Recognizing an exposed strand on a PqqD family protein

An exposed β-strand offers backbone hydrogen bonds that almost any partner strand could satisfy, so recognition must also come from the side chains around it. On this target, a PqqD family protein from a Methanophagales archaeon, those side chains mixed acids, amides and nonpolar groups, and a 94-residue minibinder had to accommodate them all. Every structure and binding effect described here was predicted by computation rather than measured.

Target sequence: MAEVINKKGELAKNQDGTVVLVNEKEQAFQADEPIIAIWQMCDGTRTKEDISTIVIEQTSMTTEDAEKLVSDIIGKLKEVELVT

Starting binder: DEEEILKEFLKELKKILEENSDDFNFKYKLDPEGGDIYIFVYTPDKPELSEDGSEKLIEIALKLAEKIDELYKNPKYKKYHVRILNYYELSASQ

A model of the two together, with the target as the first chain:
């Protein structure tokens, strides 16, 4: 069975409105909007495939493009310890 | 006056940061919003996470934390929580 994805860390907002994701190692990441959106979808109930379905439904992206984007972003989030 | 005490504390923090920015190759951004005071330390030449950049920023954060801890000898400052964060850019496009 596909593994569900849990977010790690926390969201902080700078005074100028920029959003920063903070992992448990006190590393802060100024992330662009697609990364933040996908990170927030990682609520412990959704697989990568579930997240891709949401992206397809909420954008005009093709299935192929949405699946690649979600896979790439989840990979980056894992590398910087912002998801499990 | 709570606003005046916070201004004093931020002035002392800024002094520490400026006195130490010349000794290290880093930049900082002080953000006092939300009751926690965030000090973002970063190297603008290496904006993305790297092994070498991370080691340097950790050393800087530890040195700054030591100097900032001296401020807490003043009990009126003890309610302020300073977080020093190594700051990076993370982009969907690589």
């Amino acid at each position: 069975m596909a593994e569900v994805i849990n977010k790690k860390g926390e969201l902080a907002k700078n005074q100028d409105g920029t959003v920063v994701l903070v992992n448990e190692k006190e590393q802060a990441f100024q992330a662009d909007e697609p990364i933040i959106a996908i990170w927030q979808m990682c609520d412990g109930t959704r697989t990568k495939e579930d997240i891709s379905t949401i992206v397809i439904e909420q954008t005009s992206m093709t299935t192929e493009d949405a699946e690649k984007l979600v896979s790439d972003i989840i990979g980056k989030l894992k590398e910087v310890e912002l998801v499990t | 006056d709570e606003e005046e005490i916070l201004k004093e504390f931020l002035k002392e923090l800024k002094k520490i940061l400026e006195e130490n920015s010349d000794d290290f190759n880093f930049k900082y951004k002080l953000d006092p919003e939300g009751g926690d005071i965030y000090i973002f330390v970063y190297t603008p030449d290496k904006p993305e996470l790297s092994e070498d950049g991370s080691e340097k920023l950790i050393e800087i954060a530890l040195k700054l934390a030591e100097k900032i801890d001296e401020l807490y000898k003043n009990p009126k400052y003890k309610k302020y929580h300073v977080r020093i964060l190594n700051y990076y850019e993370l982009s969907a496009s690589q």

The binder's third strand paired with the target's backbone from Glu26 to Asp32. Below, the changed residues belong to the binder and their contact partners to the target.

The first design carried D31W and Y88Q. Asp31 had hydrogen-bonded to the backbone of Gln15, and Tyr88 had rested on Gln27 and Phe29. Relative to the start, the changes weakened the predicted interaction. Trp31 spread over the target from Lys13 to Val20 but lacked the hydrogen bond, and Gln88 lost Gln27; either loss may have mattered.

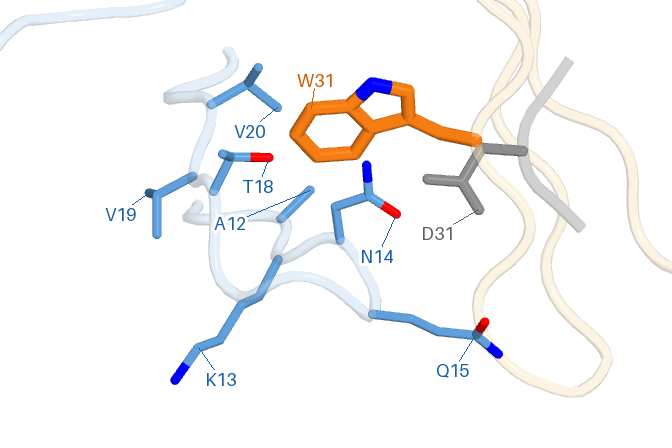
D31W beside target Asn14, Gln15 and Val20, with the old side chain gray, the new one orange and target residues blue. The close-ups each come from a single predicted structure, whose polar contacts are dashed; some don't hold up in repeat predictions, and the text doesn't count them.

L85E and E89D came next. Leu85 had lain against Val22, Glu26 and Ala28, while Glu89 only grazed Gln30. Owing to these changes, the modelled complex weakened greatly, leaving no dependable pose. A carboxylate was probably ill suited to a partly nonpolar patch beside Glu26.

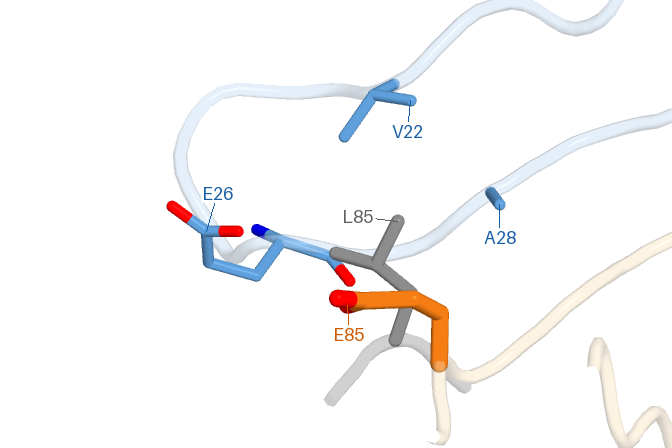
L85E with target Val22, Glu26 and Ala28.

K29Y altered a lysine that scarcely reached Asn14, and L85I altered the same leucine. The predicted result was a severe regression from the running best. No reliable arrangement emerged. Isoleucine's branching may have fitted the patch poorly, though Tyr29 could equally have been responsible.

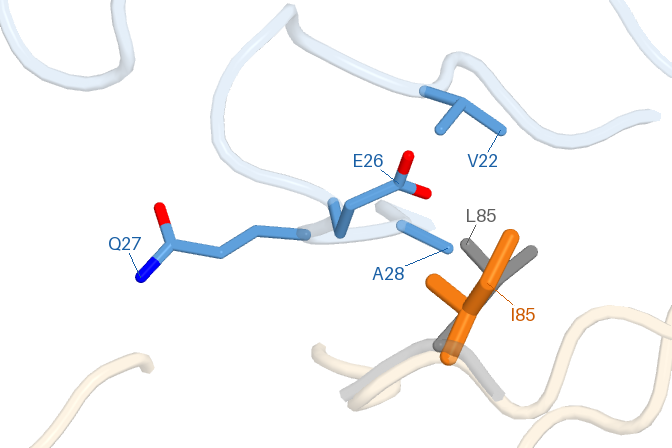
L85I with target Val22, Glu26 and Ala28.

P32A replaced a proline at the fringe of Gln15, and N86P an asparagine whose backbone bonded to Glu26 and Ala28. Relative to the running best, the pair strengthened the predicted interaction, and both were kept. Pro86, having no amide hydrogen, bonded only to Ala28, while binder Lys29 gained a salt bridge to Asp16. That bridge, or a stiffer strand, may have outweighed the loss.

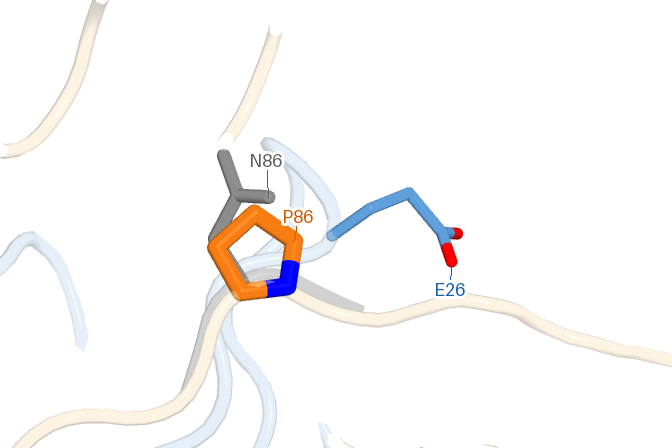
N86P beside target Glu26.

The next design combined L49Q, Y87K and Y88F. Leu49 had touched Phe29 and Val80; Tyr87 had covered Val20 and Ala28 and hydrogen-bonded to Gln30; Tyr88 lay on Gln27 and Phe29. With these changes the modelled complex weakened sharply. Its pose was uncertain, but polar replacements at 49 and 87 plausibly removed useful nonpolar cover.

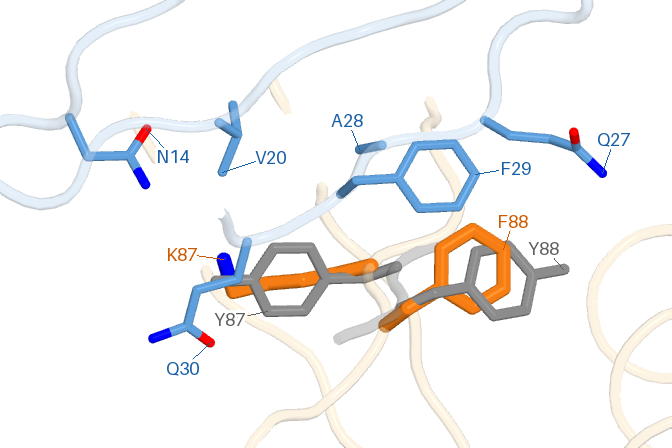
Y88F and Y87K, overlaid on the earlier pose, with target Val20, Gln27, Phe29 and Gln30.

L49T shortened that same leucine, and Q94W enlarged a terminal residue that brushed Lys76. Predicted binding was about level with the running best, and neither change was kept. Thr49 had no lasting contact, whereas Trp94 settled among Pro34, Ile38, Val55 and Leu69. Gain and loss may have cancelled.

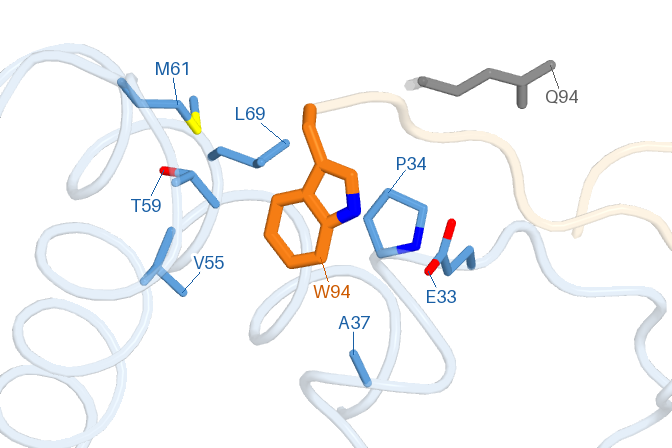
Q94W, with the old binder overlaid on the new pose, near target Pro34, Val55 and Leu69.

L85Y was paired with A92M. Leu85 occupied its Val22 patch, and Ala92 touched Pro34, Ile35 and Ile73, its backbone bonding to Asp32 and Lys76. The changes made the predicted interaction weaker than the running best's. Tyr85 kept the leucine's partners, but binder Arg83 lost its salt bridges to Glu10 and Glu26, perhaps crowded by the ring. Met92 gave up Pro34 and Lys76.

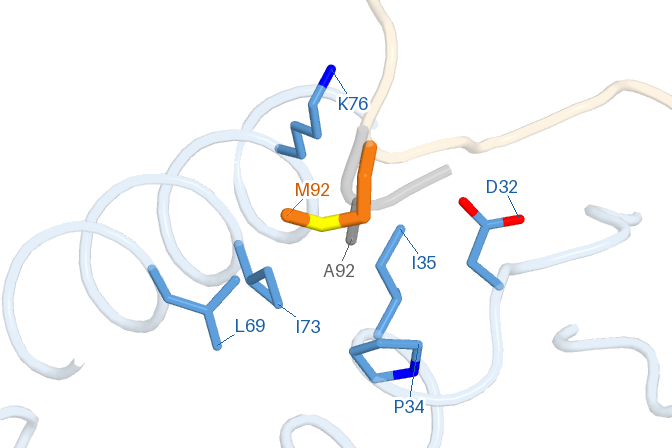
A92M with target Asp32, Pro34, Ile35, Ile73 and Lys76.

D31E lengthened the acid beside Asn14 and Gln15, while R83Y removed the arginine bridging Glu10 and Glu26. As a result the modelled complex weakened. Glu31 preserved its predecessor's contacts, but Tyr83 found no steady partner, pointing to the lost charge pairing as the likelier cause.

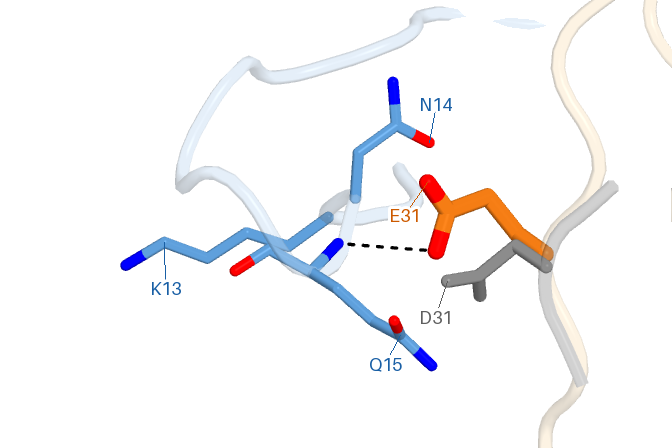
D31E with target Lys13, Asn14 and Gln15.

D31S and A92Q revisited the aspartate bonded to Gln15 and the alanine beside Pro34, Ile35 and Ile73. Predicted binding fell behind the running best. Ser31 bonded to the backbone of Lys13 instead, and Gln92 retained only Ile73, a polar amide probably suiting this nonpolar surface poorly.

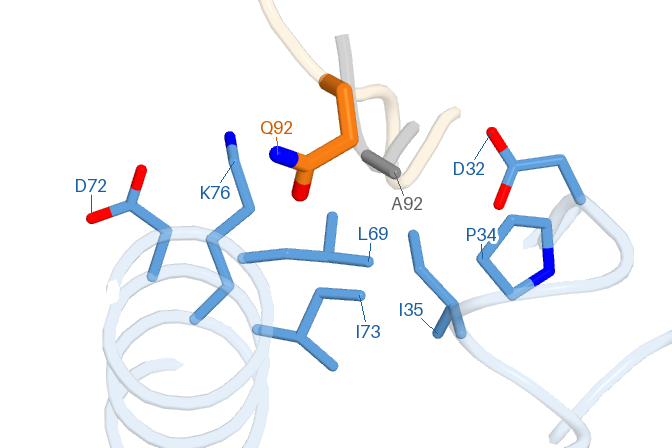
A92Q with target Asp32, Pro34, Ile35 and Ile73.

R83H, Y87H and L90V altered the bridging arginine, the tyrosine over Val20, Ala28 and Gln30, and a leucine nestled against Phe29, Ile35 and Val80. Relative to the running best, the predicted interaction was far weaker. No trustworthy pose remained. Each replacement was shorter, and histidine is mostly uncharged, so several contacts may have failed together.

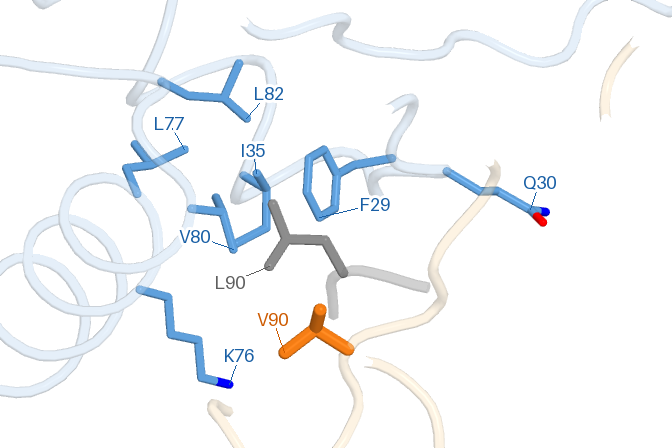
L90V, overlaid on the earlier pose, with target Phe29, Ile35 and Val80.

K46R changed a loop lysine hydrogen-bonded to Gln30, and Y88T removed the ring lying on Gln27 and Phe29. Owing to the pair, the modelled complex weakened greatly. It had no well-defined geometry; threonine was possibly too small to cover Phe29.

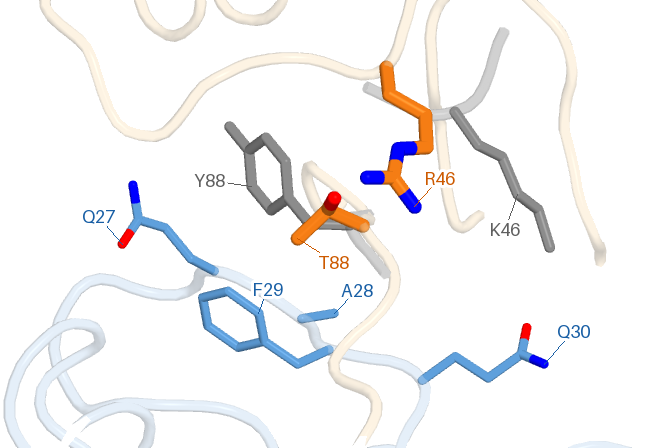
Y88T and K46R with target Gln27, Phe29 and Gln30.

F40Y added a hydroxyl to a ring resting on Asn14, Val20 and Ala28, and E89Q neutralized the acid that grazed Gln30. Predicted binding improved on the running best, and both changes were carried forward. Tyr40 kept its packing and hydrogen-bonded to Asn14, while Gln89 packed against and bonded to Gln30. Both apparently satisfied target amides with little change in shape.

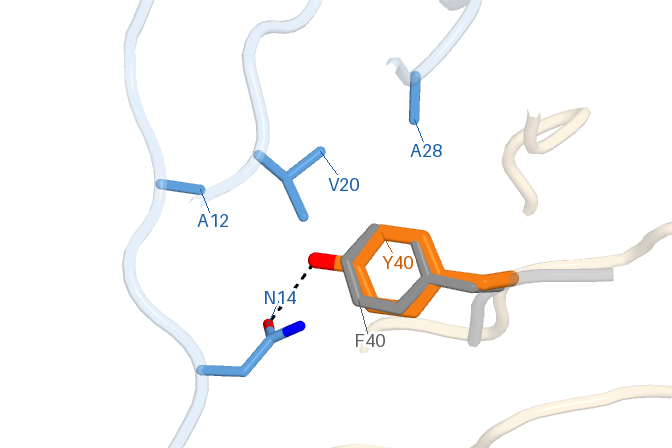
F40Y with target Asn14, Val20 and Ala28.

A32S was then combined with L85Y. The backbone of Ala32 had bonded to Gln15, and Leu85 still lay on Val22, Glu26 and Ala28. The predicted interaction was much weaker than the running best's. The binder shifted, Ser32 lost contact, and Tyr85 ended up against Asp65 and Lys68, again suggesting that the original patch accommodated tyrosine poorly.

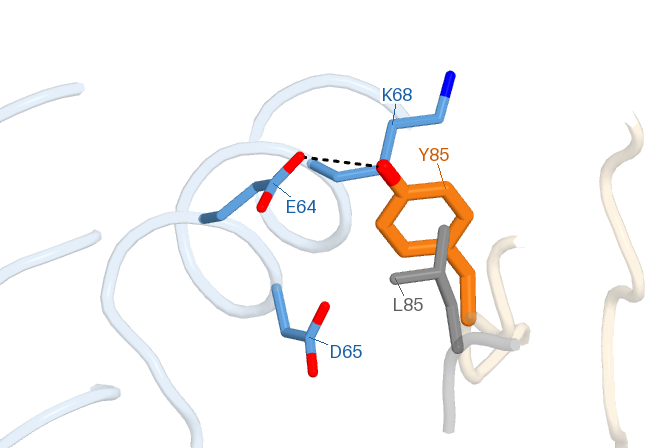
L85Y, with the old binder overlaid on the new pose, near target Glu64, Asp65 and Lys68.

P86K and Y88S replaced the proline paired with Ala28 and the tyrosine on Gln27 and Phe29. With them the modelled complex weakened markedly. Lys86 restored the backbone bond to Glu26 and reached Gln27, while Ser88 kept only its backbone bonds. Strand pairing evidently could not compensate for losing the ring, the proline's rigidity, or both.

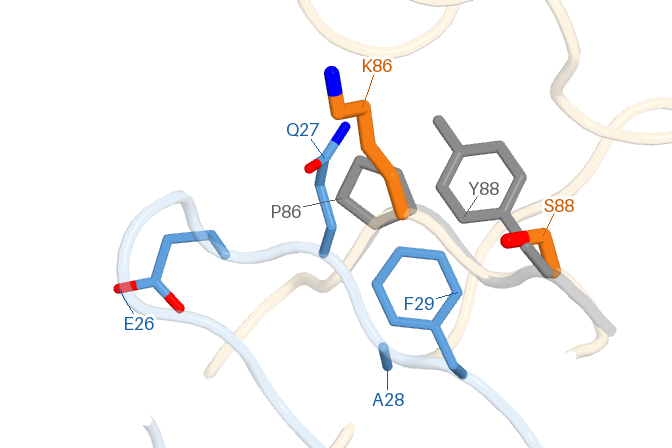
Y88S and P86K with target Glu26, Gln27, Ala28 and Phe29.

K29R altered the lysine bonded to Asp16 and Thr18, and S91T the serine bonded to Asp32 and, through its backbone, Lys76. The prediction was a regression from the running best. Arg29 kept both partners, Thr91 merely packed on Asp32, and binder Gln94 lost a backbone bond to Lys76. These small differences offered no clear explanation.

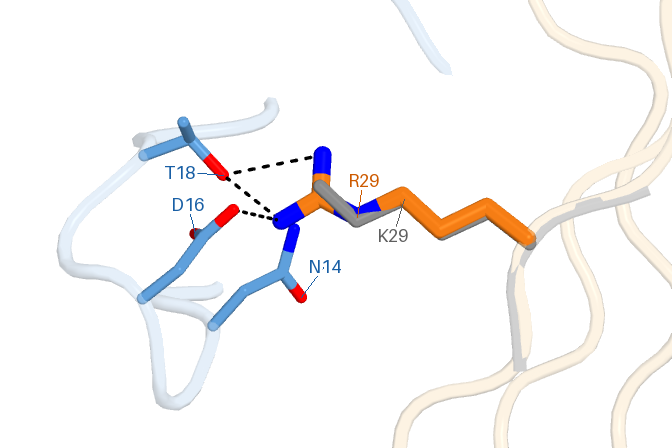
K29R with target Asn14, Asp16 and Thr18.

Another design joined L49F, Y88F and S91N. Leu49 now touched only Phe29, Tyr88 lay on Gln27 and Phe29, and Ser91 bonded to Asp32 and Lys76. Relative to the running best, the predicted interaction was stronger, and all three were kept. Phe49 reached both Phe29 and Val80, and Phe88 stayed on Phe29, while Asn91 lost the serine's bonds. Better nonpolar packing probably outweighed that loss, and Y88F alone seemed unlikely to explain the earlier setback involving it.

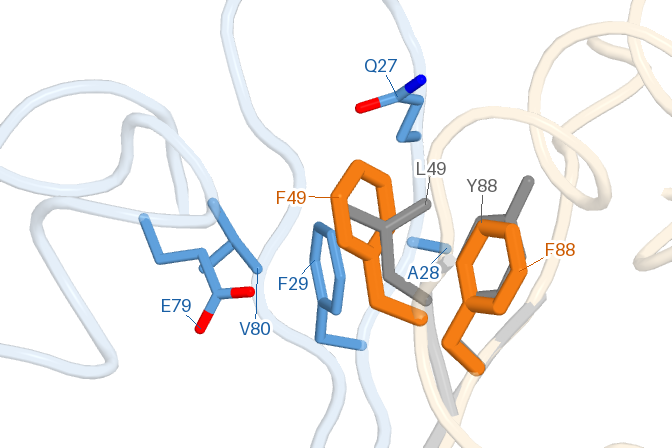
Y88F and L49F with target Gln27, Phe29 and Val80.

E33V, S54A and A92L changed a glutamate skirting Gln15, a serine bonded to Gln27, and the alanine on Pro34 and Ile73. The modelled complex held about as before, and the changes were not kept. Ala54 lost the hydrogen bond, while Leu92 added contact with Asp32 and Ile35, perhaps an even trade.

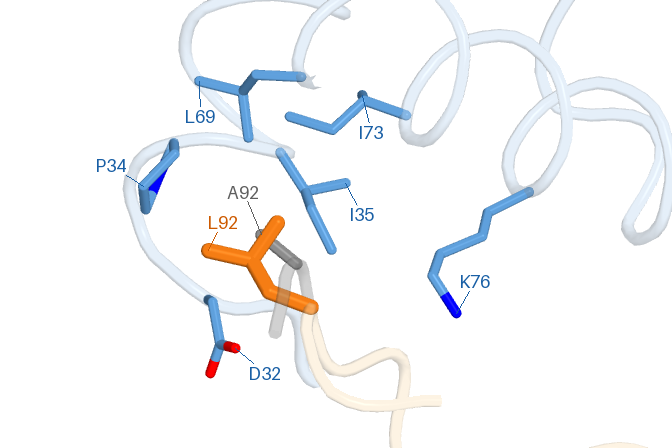
A92L with target Asp32, Pro34, Ile35 and Ile73.

The best design overall carried P32A, F40Y, L49F, N86P, Y88F, E89Q and S91N. It was predicted to bind far better than the start, with a confidently modelled interface.

Final binder: DEEEILKEFLKELKKILEENSDDFNFKYKLDAEGGDIYIYVYTPDKPEFSEDGSEKLIEIALKLAEKIDELYKNPKYKKYHVRILPYFQLNASQ

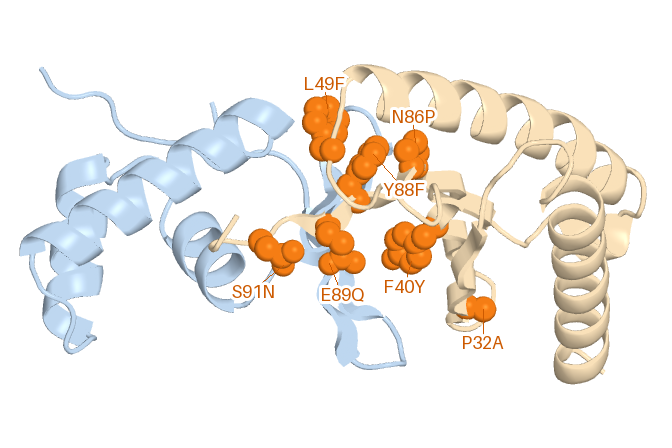
The final complex, with the target pale blue, the binder pale orange and the changed side chains as orange spheres.

The predictions favored a binder strand paired with target Ala28, Gln30 and Asp32, with proline at binder position 86. They favored nonpolar cover for target Phe29 and Val80, supplied by binder Phe49, Leu90 and an aromatic ring at 88, along with Leu85 against target Val22. Binder Arg83 and Lys29 answered the target's acids, Asp31 held the backbone of target Gln15, and Tyr40, Tyr87 and Gln89 bonded to target Asn14 or Gln30. Alanine or leucine suited position 92. Designs fared worse when they replaced Leu85, Arg83, Tyr87 or Asp31, or put a nonaromatic polar residue at 88, although changes always came in groups and each individual preference remained an inference.